A phenylalanine stood out from one of the target's helices, with an arginine and a methionine about a turn away on either side. That patch, on a GIY-YIG nuclease family protein from Paenibacillus, was the site for our 69-residue minibinder. Every structure and every verdict on binding here came from computation, and none from measurement.

Here was the target: MDKERKKALAAEYVLSERPAGVFRLVHVESGKSFVGTAPDVNAMKNRLLFQLKMGSNWIKPLQNDWNEYGEDAFRYEVLELFTPPEDGMYNLKKELERMEFEWLERLQPYGDKGYNKPPHDS

And here was the starting binder: QLPPKDNYDEEESRELLAQFVRYAKRLIREKGITREEVVALFKEFKRNFPSPHLAAISNAEILYRVYFN

Computed backbone of the complex, before any changes:
């Protein structure tokens, strides 16, 4: 197996084990959601849930609702997995930022719809 | 909101540690987790909260804080 094929197989394996993408955490009854991205959405799930269970999540309205309604009231969902372009030319950080912007525009998870901080001028 | 940080300063680390200790004590009280499980939970905690200040805390120190403070 030549050097280029070994690199391609390794990259494919890494993405299959650590899927990058967009996720949300939803308070099911209210529909309020928090939308974010991660280079590994499975690791992010574990970290986010650990923070909420411990009472240390940075998003105070989310932590307050978690404390009031309990973990069974929430659902973690992967909204979209990143798919590398066929030419292999991409910057993962920039791609995740684009995907996040698109999902934030679609879902508007602000105020009574969610836990994300609205865009601000500064 | 933005995702959690990948590096925490000393003040943030101190607050996170206090939160961890309260959480571990609650699990001991409510679920009866063992000392070995507290150590495993602390290892997972350190993975989730990257900090040289938290990484420097030994298993013996965390057990002391959980069981005796």
């Amino acid at each position: 197996m030549d050097k280029e094929r070994k690199k391609a197989l390794a990259a494919e394996y890494v993405l299959s084990e650590r899927p990058a993408g967009v996720f949300r955490l939803v308070h099911v009854e209210s529909g309020k959601s928090f939308v974010g991205t991660a280079p590994d959405v499975n690791a992010m799930k574990n970290r986010l849930l650990f923070q909420l269970k411990m009472g240390s999540n940075w998003i105070k309205p989310l932590q307050n609702d978690w404390n009031e309604y309990g973990e069974d009231a929430f659902r973690y969902e992967v909204l979209e997995l990143f798919t590398p372009p066929e030419d292999g030319m991409y910057n993962l950080k920039k791609e995740l930022e684009r995907m996040e912007f698109e999902w934030l525009e679609r879902l508007q998870p602000y105020g009574d719809k969610g836990y994300n901080k609205p865009p601000h001028d500064s | 909101q933005l995702p959690p940080k990948d590096n925490y300063d000393e003040e943030e680390s101190r607050e996170l540690l206090a939160q961890f200790v309260r959480y571990a004590k609650r699990l001991i009280r409510e679920k009866g987790i063992t000392r070995e499980e507290v150590v495993a939970l602390f290892k997972e905690f350190k993975r989730n909260f990257p900090s040289p200040h938290l990484a420097a805390i030994s298993n013996a120190e965390i057990l002391y804080r959980v069981y005796f403070n």

At the start, the binder's second helix laid Leu41, Glu44 and Phe45 against that phenylalanine, target Phe50. Binder Phe49, in the following loop, touched target Phe50, Gln51 and Met54, while Tyr23 in the binder's first helix met target Lys53 and Met54. The binder's N-terminal loop ran past target Arg47. Each variant was built on the best design so far, which I'll call the reference, and compared with it. All edits were to the binder.

The variant with Gln1Val, Gln19Ala, Asn48Ile and Tyr64Arg was predicted to bind more strongly than the starting design. Val1 settled on target Phe34, where glutamine had found no steady partner, and position 19 traded target Ser56 for Met54. Ile48, at the end of the second helix, kept its contacts with target Arg47 and added Asn46 and Phe50. Arg64 made no lasting contact, and binder Pro4 lost target Gln51. Extra nonpolar packing may have helped, though no single edit could take the credit. All four went into the new reference.

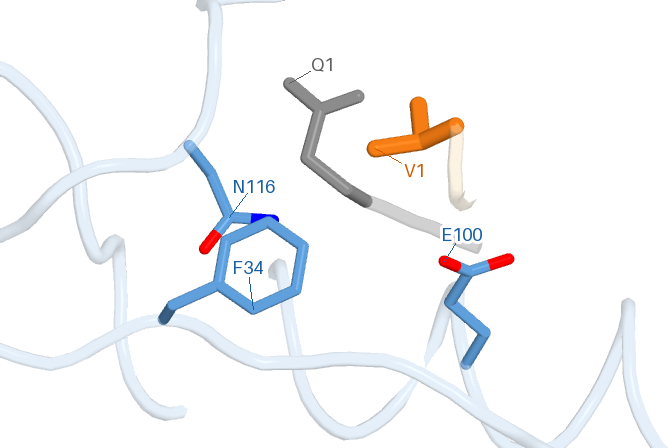
Gln1Val, with the old side chain in gray, the new one in orange, and target Phe34, Glu100 and Asn116 in blue. Here and below, any dashes link polar atoms that lie close in one sampled model; the description keeps to bonds found in a majority of the models.

Next came Tyr8Phe, Tyr23Ala, Glu44Tyr and Phe49Gln, and modelled binding dropped. In the reference, Tyr23 and Phe49 had both covered target Phe50 and Met54, Glu44 had leaned on Phe50, and Tyr8 had grazed target Gln51. The variant could not be placed reliably on the target. Losing two central aromatic rings was a plausible cause, but the four edits could not be separated.

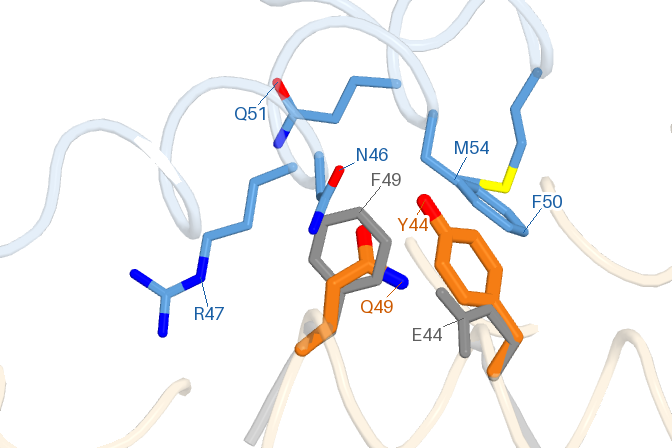
Phe49Gln and Glu44Tyr laid onto the reference pose, with target Arg47, Phe50, Gln51 and Met54.

Predicted binding after Lys5Arg, Asp6Glu, Ala19Phe and Leu41Met was far weaker. The backbone of Lys5 had hydrogen-bonded to target Arg47, Ala19 had rested on target Met54 and Leu41 on target Phe50, while Asp6 had no regular partner. No trustworthy arrangement emerged for the variant. A ring in place of alanine's methyl group might have crowded the interface, though that was only one candidate.

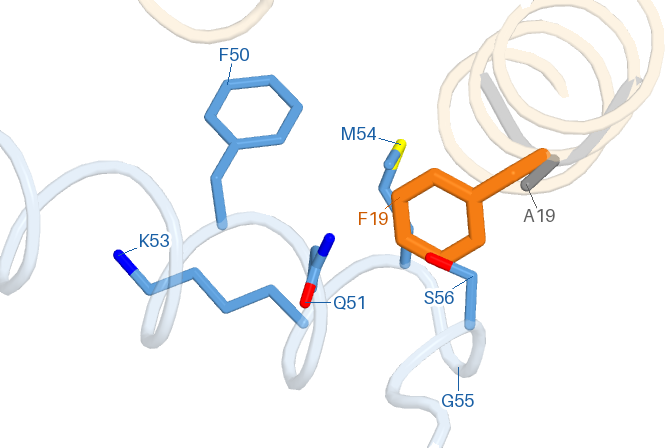
Ala19Phe laid onto the reference pose, near target Lys53, Met54, Gly55 and Ser56.

Following Leu41Asp, the computed complex was much less stable. Leucine had offered a greasy surface to the ring of target Phe50, and with aspartate there the binder's position became uncertain. A short, charged side chain is costly to strip of water, so it presumably made a poor partner for that ring.

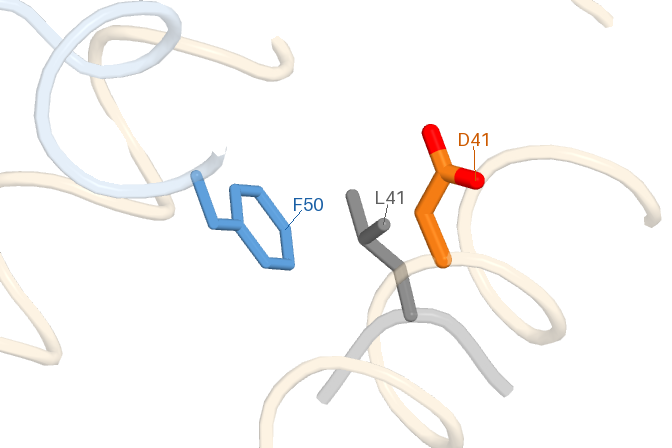
Leu41Asp beside target Phe50.

Together, Val1Ala, Ala19Val, Tyr23Ile and Phe45Leu were expected to leave the binder holding far less tightly. All four positions had touched the target: Val1 at Phe34, Ala19 at Met54, and Tyr23 and Phe45 across both Phe50 and Met54. With no dependable structure to inspect, I could only suspect that smaller aliphatic groups failed to replace the two rings, or that valine fitted badly at position 19.

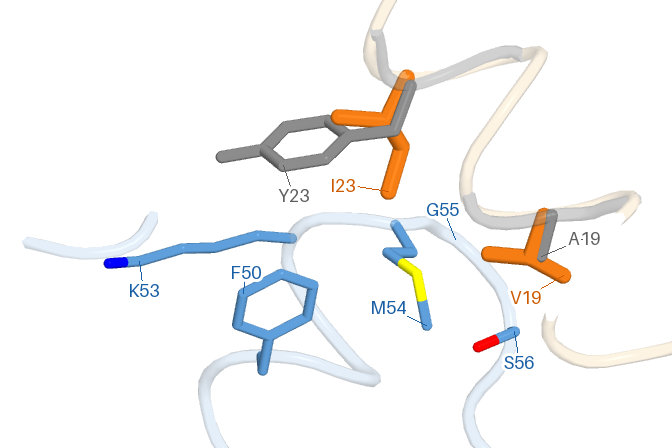
Tyr23Ile and Ala19Val laid onto the reference pose, with target Phe50, Lys53 and Met54.

Phe49Thr on the binder brought predicted binding down against the reference. This loop phenylalanine had spanned target Arg47, Phe50, Gln51 and Met54, and the threonine version found no convincing fit. A small, polar side chain probably could not bridge that surface.

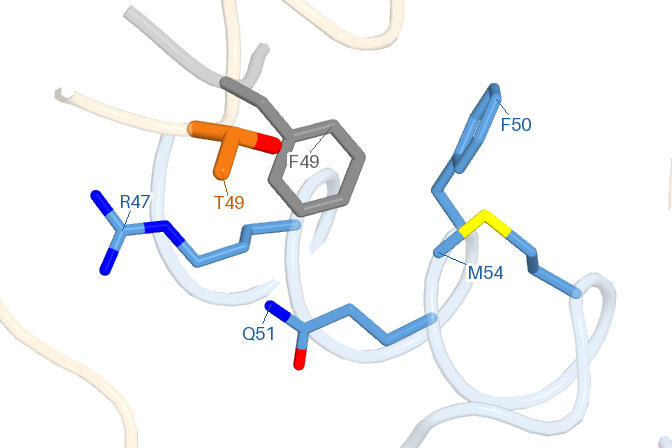
Phe49Thr among target Arg47, Phe50, Gln51 and Met54.

The variant with Lys5Leu, Arg26Tyr, Glu44Lys and Phe49Trp was predicted to bind far more weakly. Arg26, in the first helix, had hydrogen-bonded to the backbone of target Lys53. The other edits struck the binder's loop beside target Arg47 and two of its contacts with target Phe50. The new complex was too uncertain to show which mattered.

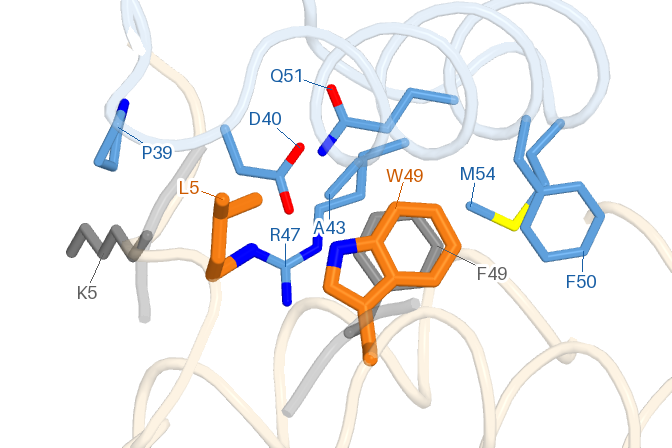
Phe49Trp and Lys5Leu, with target Pro39, Asp40, Arg47, Phe50 and Met54.

Then Phe49Trp was tried alone, and modelled binding fell sharply. Again the binder had no clear placement, so this edit could have sufficed to sink the previous variant. Tryptophan kept the aromatic character, which suggested that the space between target Arg47, Phe50, Gln51 and Met54 was selective for size and shape as well.

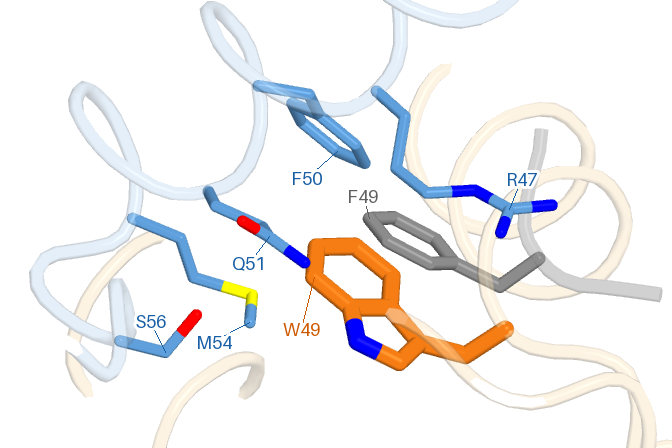
Phe49Trp with target Arg47, Phe50, Gln51, Met54 and Ser56.

Computed binding after Lys5Glu was far stronger. Oddly, position 5 lost its backbone hydrogen bond to target Arg47 and now only brushed that residue, and binder Ile48 lost its own hydrogen bond to the same arginine. So the contacts did not explain the gain. Swapping a positive charge for a negative one near an arginine may have improved the electrostatics, although Glu5 formed no salt bridge. This variant became the reference.

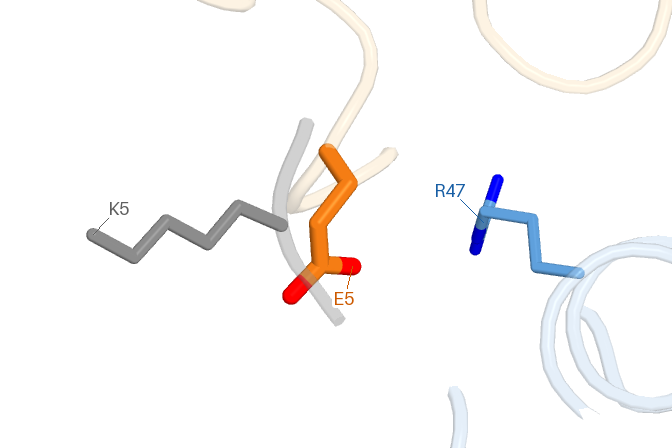
Lys5Glu beside target Arg47.

Following Ile48Met, the modelled complex was much less stable. Methionine still lay against target Asn46 and Phe50, and its backbone hydrogen-bonded to target Arg47, but the packing against that arginine disappeared and the binder shifted. Isoleucine's compact, branched shape perhaps filled this corner better than a flexible chain did.

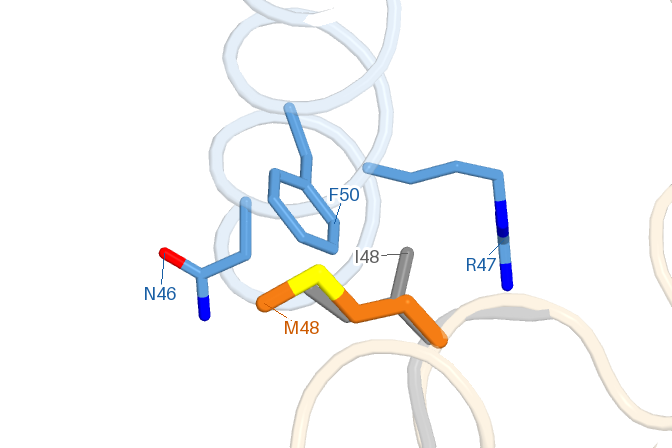
Ile48Met, with the reference laid onto the new pose, near target Asn46, Arg47 and Phe50.

Ile48Gln was expected to leave the binder attached far less tightly. Glutamine made the same trade as methionine, keeping target Asn46 and Phe50 and gaining the backbone hydrogen bond while losing the packing on Arg47. One unbranched replacement was nonpolar and the other polar, so their shared result pointed toward shape.

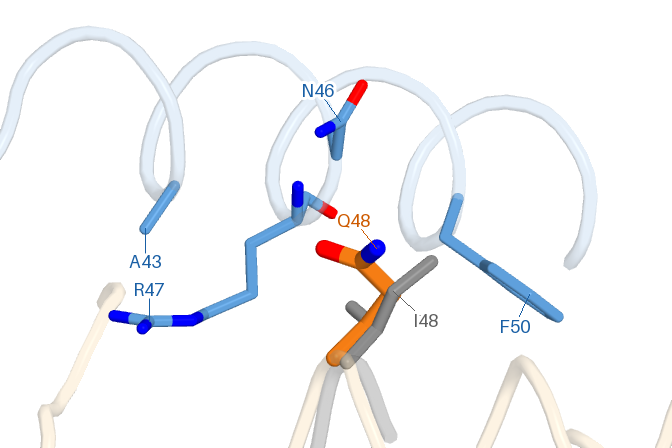
Ile48Gln with target Ala43, Asn46, Arg47 and Phe50.

With Glu44Leu on the binder, predicted binding went down against the reference. Glutamate had by now only skimmed target Phe50, whereas leucine pressed against it, and binder Ile48 recovered its backbone hydrogen bond to target Arg47. Those added contacts did not account for the decline. Possibly the negative charge had been useful near a site carrying arginine and lysine.

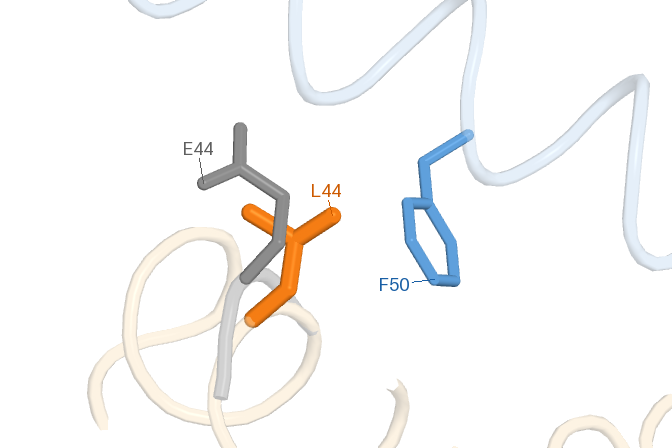
Glu44Leu beside target Phe50.

The Tyr8Met variant was predicted to bind about as well as the reference. This loop tyrosine had made only glancing contact with target Arg47, and methionine made none that lasted, while the backbone hydrogen bond from binder Ile48 to that arginine returned. Little seemed to depend on the ring here, and the reference kept Tyr8.

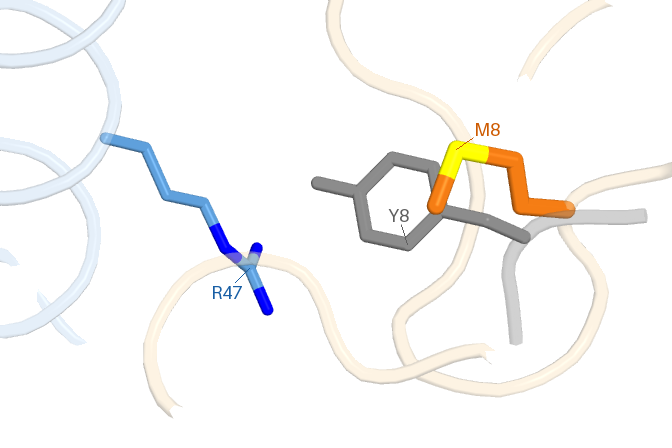
Tyr8Met near target Arg47.

Pro4Phe was tried next, and modelled binding rose. Proline had scarcely reached target Arg47, but phenylalanine nestled against target Pro39, Asp40, Ala43, Met44 and Arg47, where a loop met the helix. Its neighbours gained too: Val1 reached target Ile59, the backbone of Glu5 hydrogen-bonded to target Arg47, and Asp6 formed a salt bridge with target Arg18. The ring appeared to anchor the whole N-terminal loop, perhaps helped by the removal of proline's backbone constraint. Phe4 joined the reference.

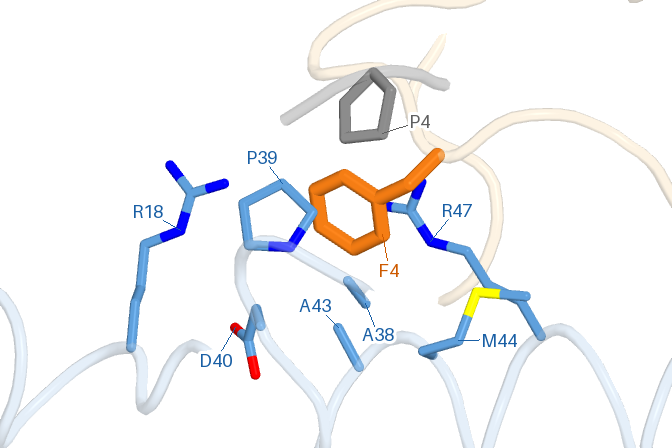
Pro4Phe with target Arg18, Pro39, Asp40, Ala43, Met44 and Arg47.

Predicted binding after Phe4Met, Glu5Ile, Arg26Ala and Phe49Leu was far weaker. These edits removed the newly placed ring, the negative charge beside it, the side chain bonded to the backbone of target Lys53, and the ring lying against target Phe50 and Met54. No credible binding geometry remained, and any of those losses could have contributed.

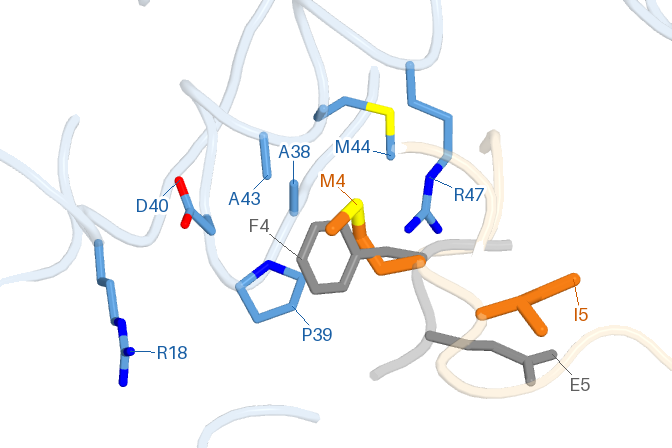
Phe4Met and Glu5Ile, with target Pro39, Asp40, Ala43, Met44 and Arg47.

Following Phe49Arg, the computed complex was much less stable. The phenylalanine's broad contact gave way to an unresolved interface. Arginine would have brought a positive charge close to target Arg47 and, like threonine and tryptophan, probably could not reproduce the fit of a phenyl ring.

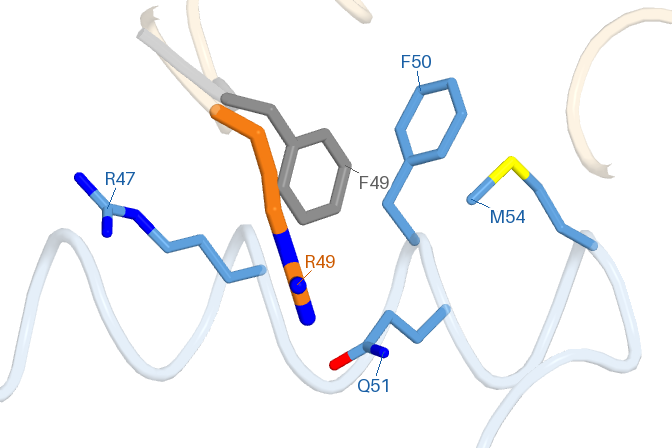
Phe49Arg laid onto the reference pose, with target Arg47, Phe50, Gln51 and Met54.

Together, Leu2Glu, Phe4Glu, Thr34Ser and Leu41Glu were expected to leave the binder gripping far less tightly. The binder moved, and position 2 left target Gln51 for a faint touch on Lys93. Glu4 held none of the ring's contacts, Glu41 hardly met target Phe50, and binder position 34 stayed off the interface. The N-terminal loop also lost its links to target Ile59, Arg47 and Arg18. Negative charge was apparently no substitute for nonpolar packing, though the blame could not be divided among the edits.

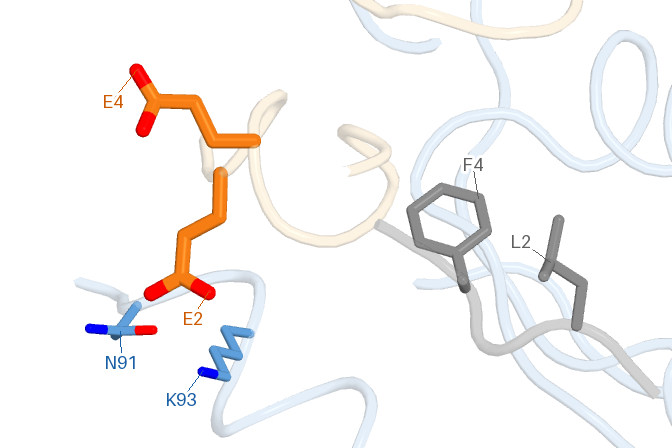
Phe4Glu and Leu2Glu, with the reference laid onto the new pose, near target Asn91 and Lys93.

The best design overall was therefore the one reached with Pro4Phe, which also carried Gln1Val, Lys5Glu, Gln19Ala, Asn48Ile and Tyr64Arg. Its interface was modelled with confidence, and it was predicted to bind far better than the start.

Its sequence was: VLPFEDNYDEEESRELLAAFVRYAKRLIREKGITREEVVALFKEFKRIFPSPHLAAISNAEILRRVYFN

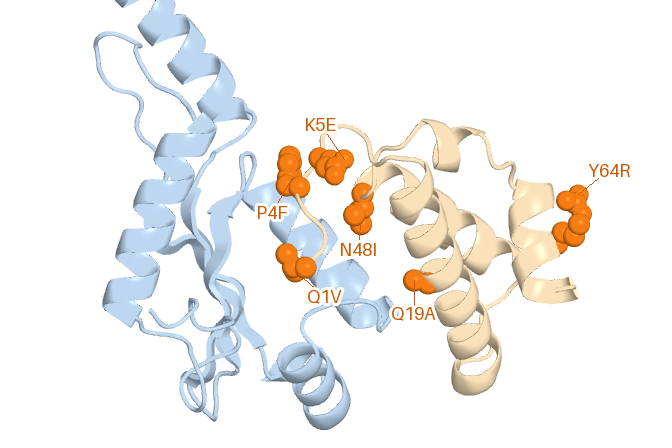
The whole final complex, with the target in pale blue, the binder in pale orange, and the side chains that differ from the start as orange spheres.

So what did this target want from a binder? The predictions favored a nonpolar, largely aromatic cover over target Phe50 and Met54. Single edits made the case for phenylalanine at binder position 49, branched isoleucine at 48 and leucine at 41. Ala19, Tyr23 and Phe45 completed that cover, with Arg26 bonding to the target's backbone at its edge, although those positions were only ever changed alongside others. In the binder's N-terminal loop, the predictions favored phenylalanine at 4, against target Pro39, Ala43 and Met44, and glutamate over lysine at 5, near target Arg47, with Val1 and Asp6 supplying further contacts.

They disfavored charge at the packing positions 41 and 49, a smaller or bulkier residue at 49, unbranched chains at 48, and leucine in place of the peripheral Glu44. The preferred binder had closely fitting nonpolar side chains where it pressed on the target, and kept its acidic ones around the rim.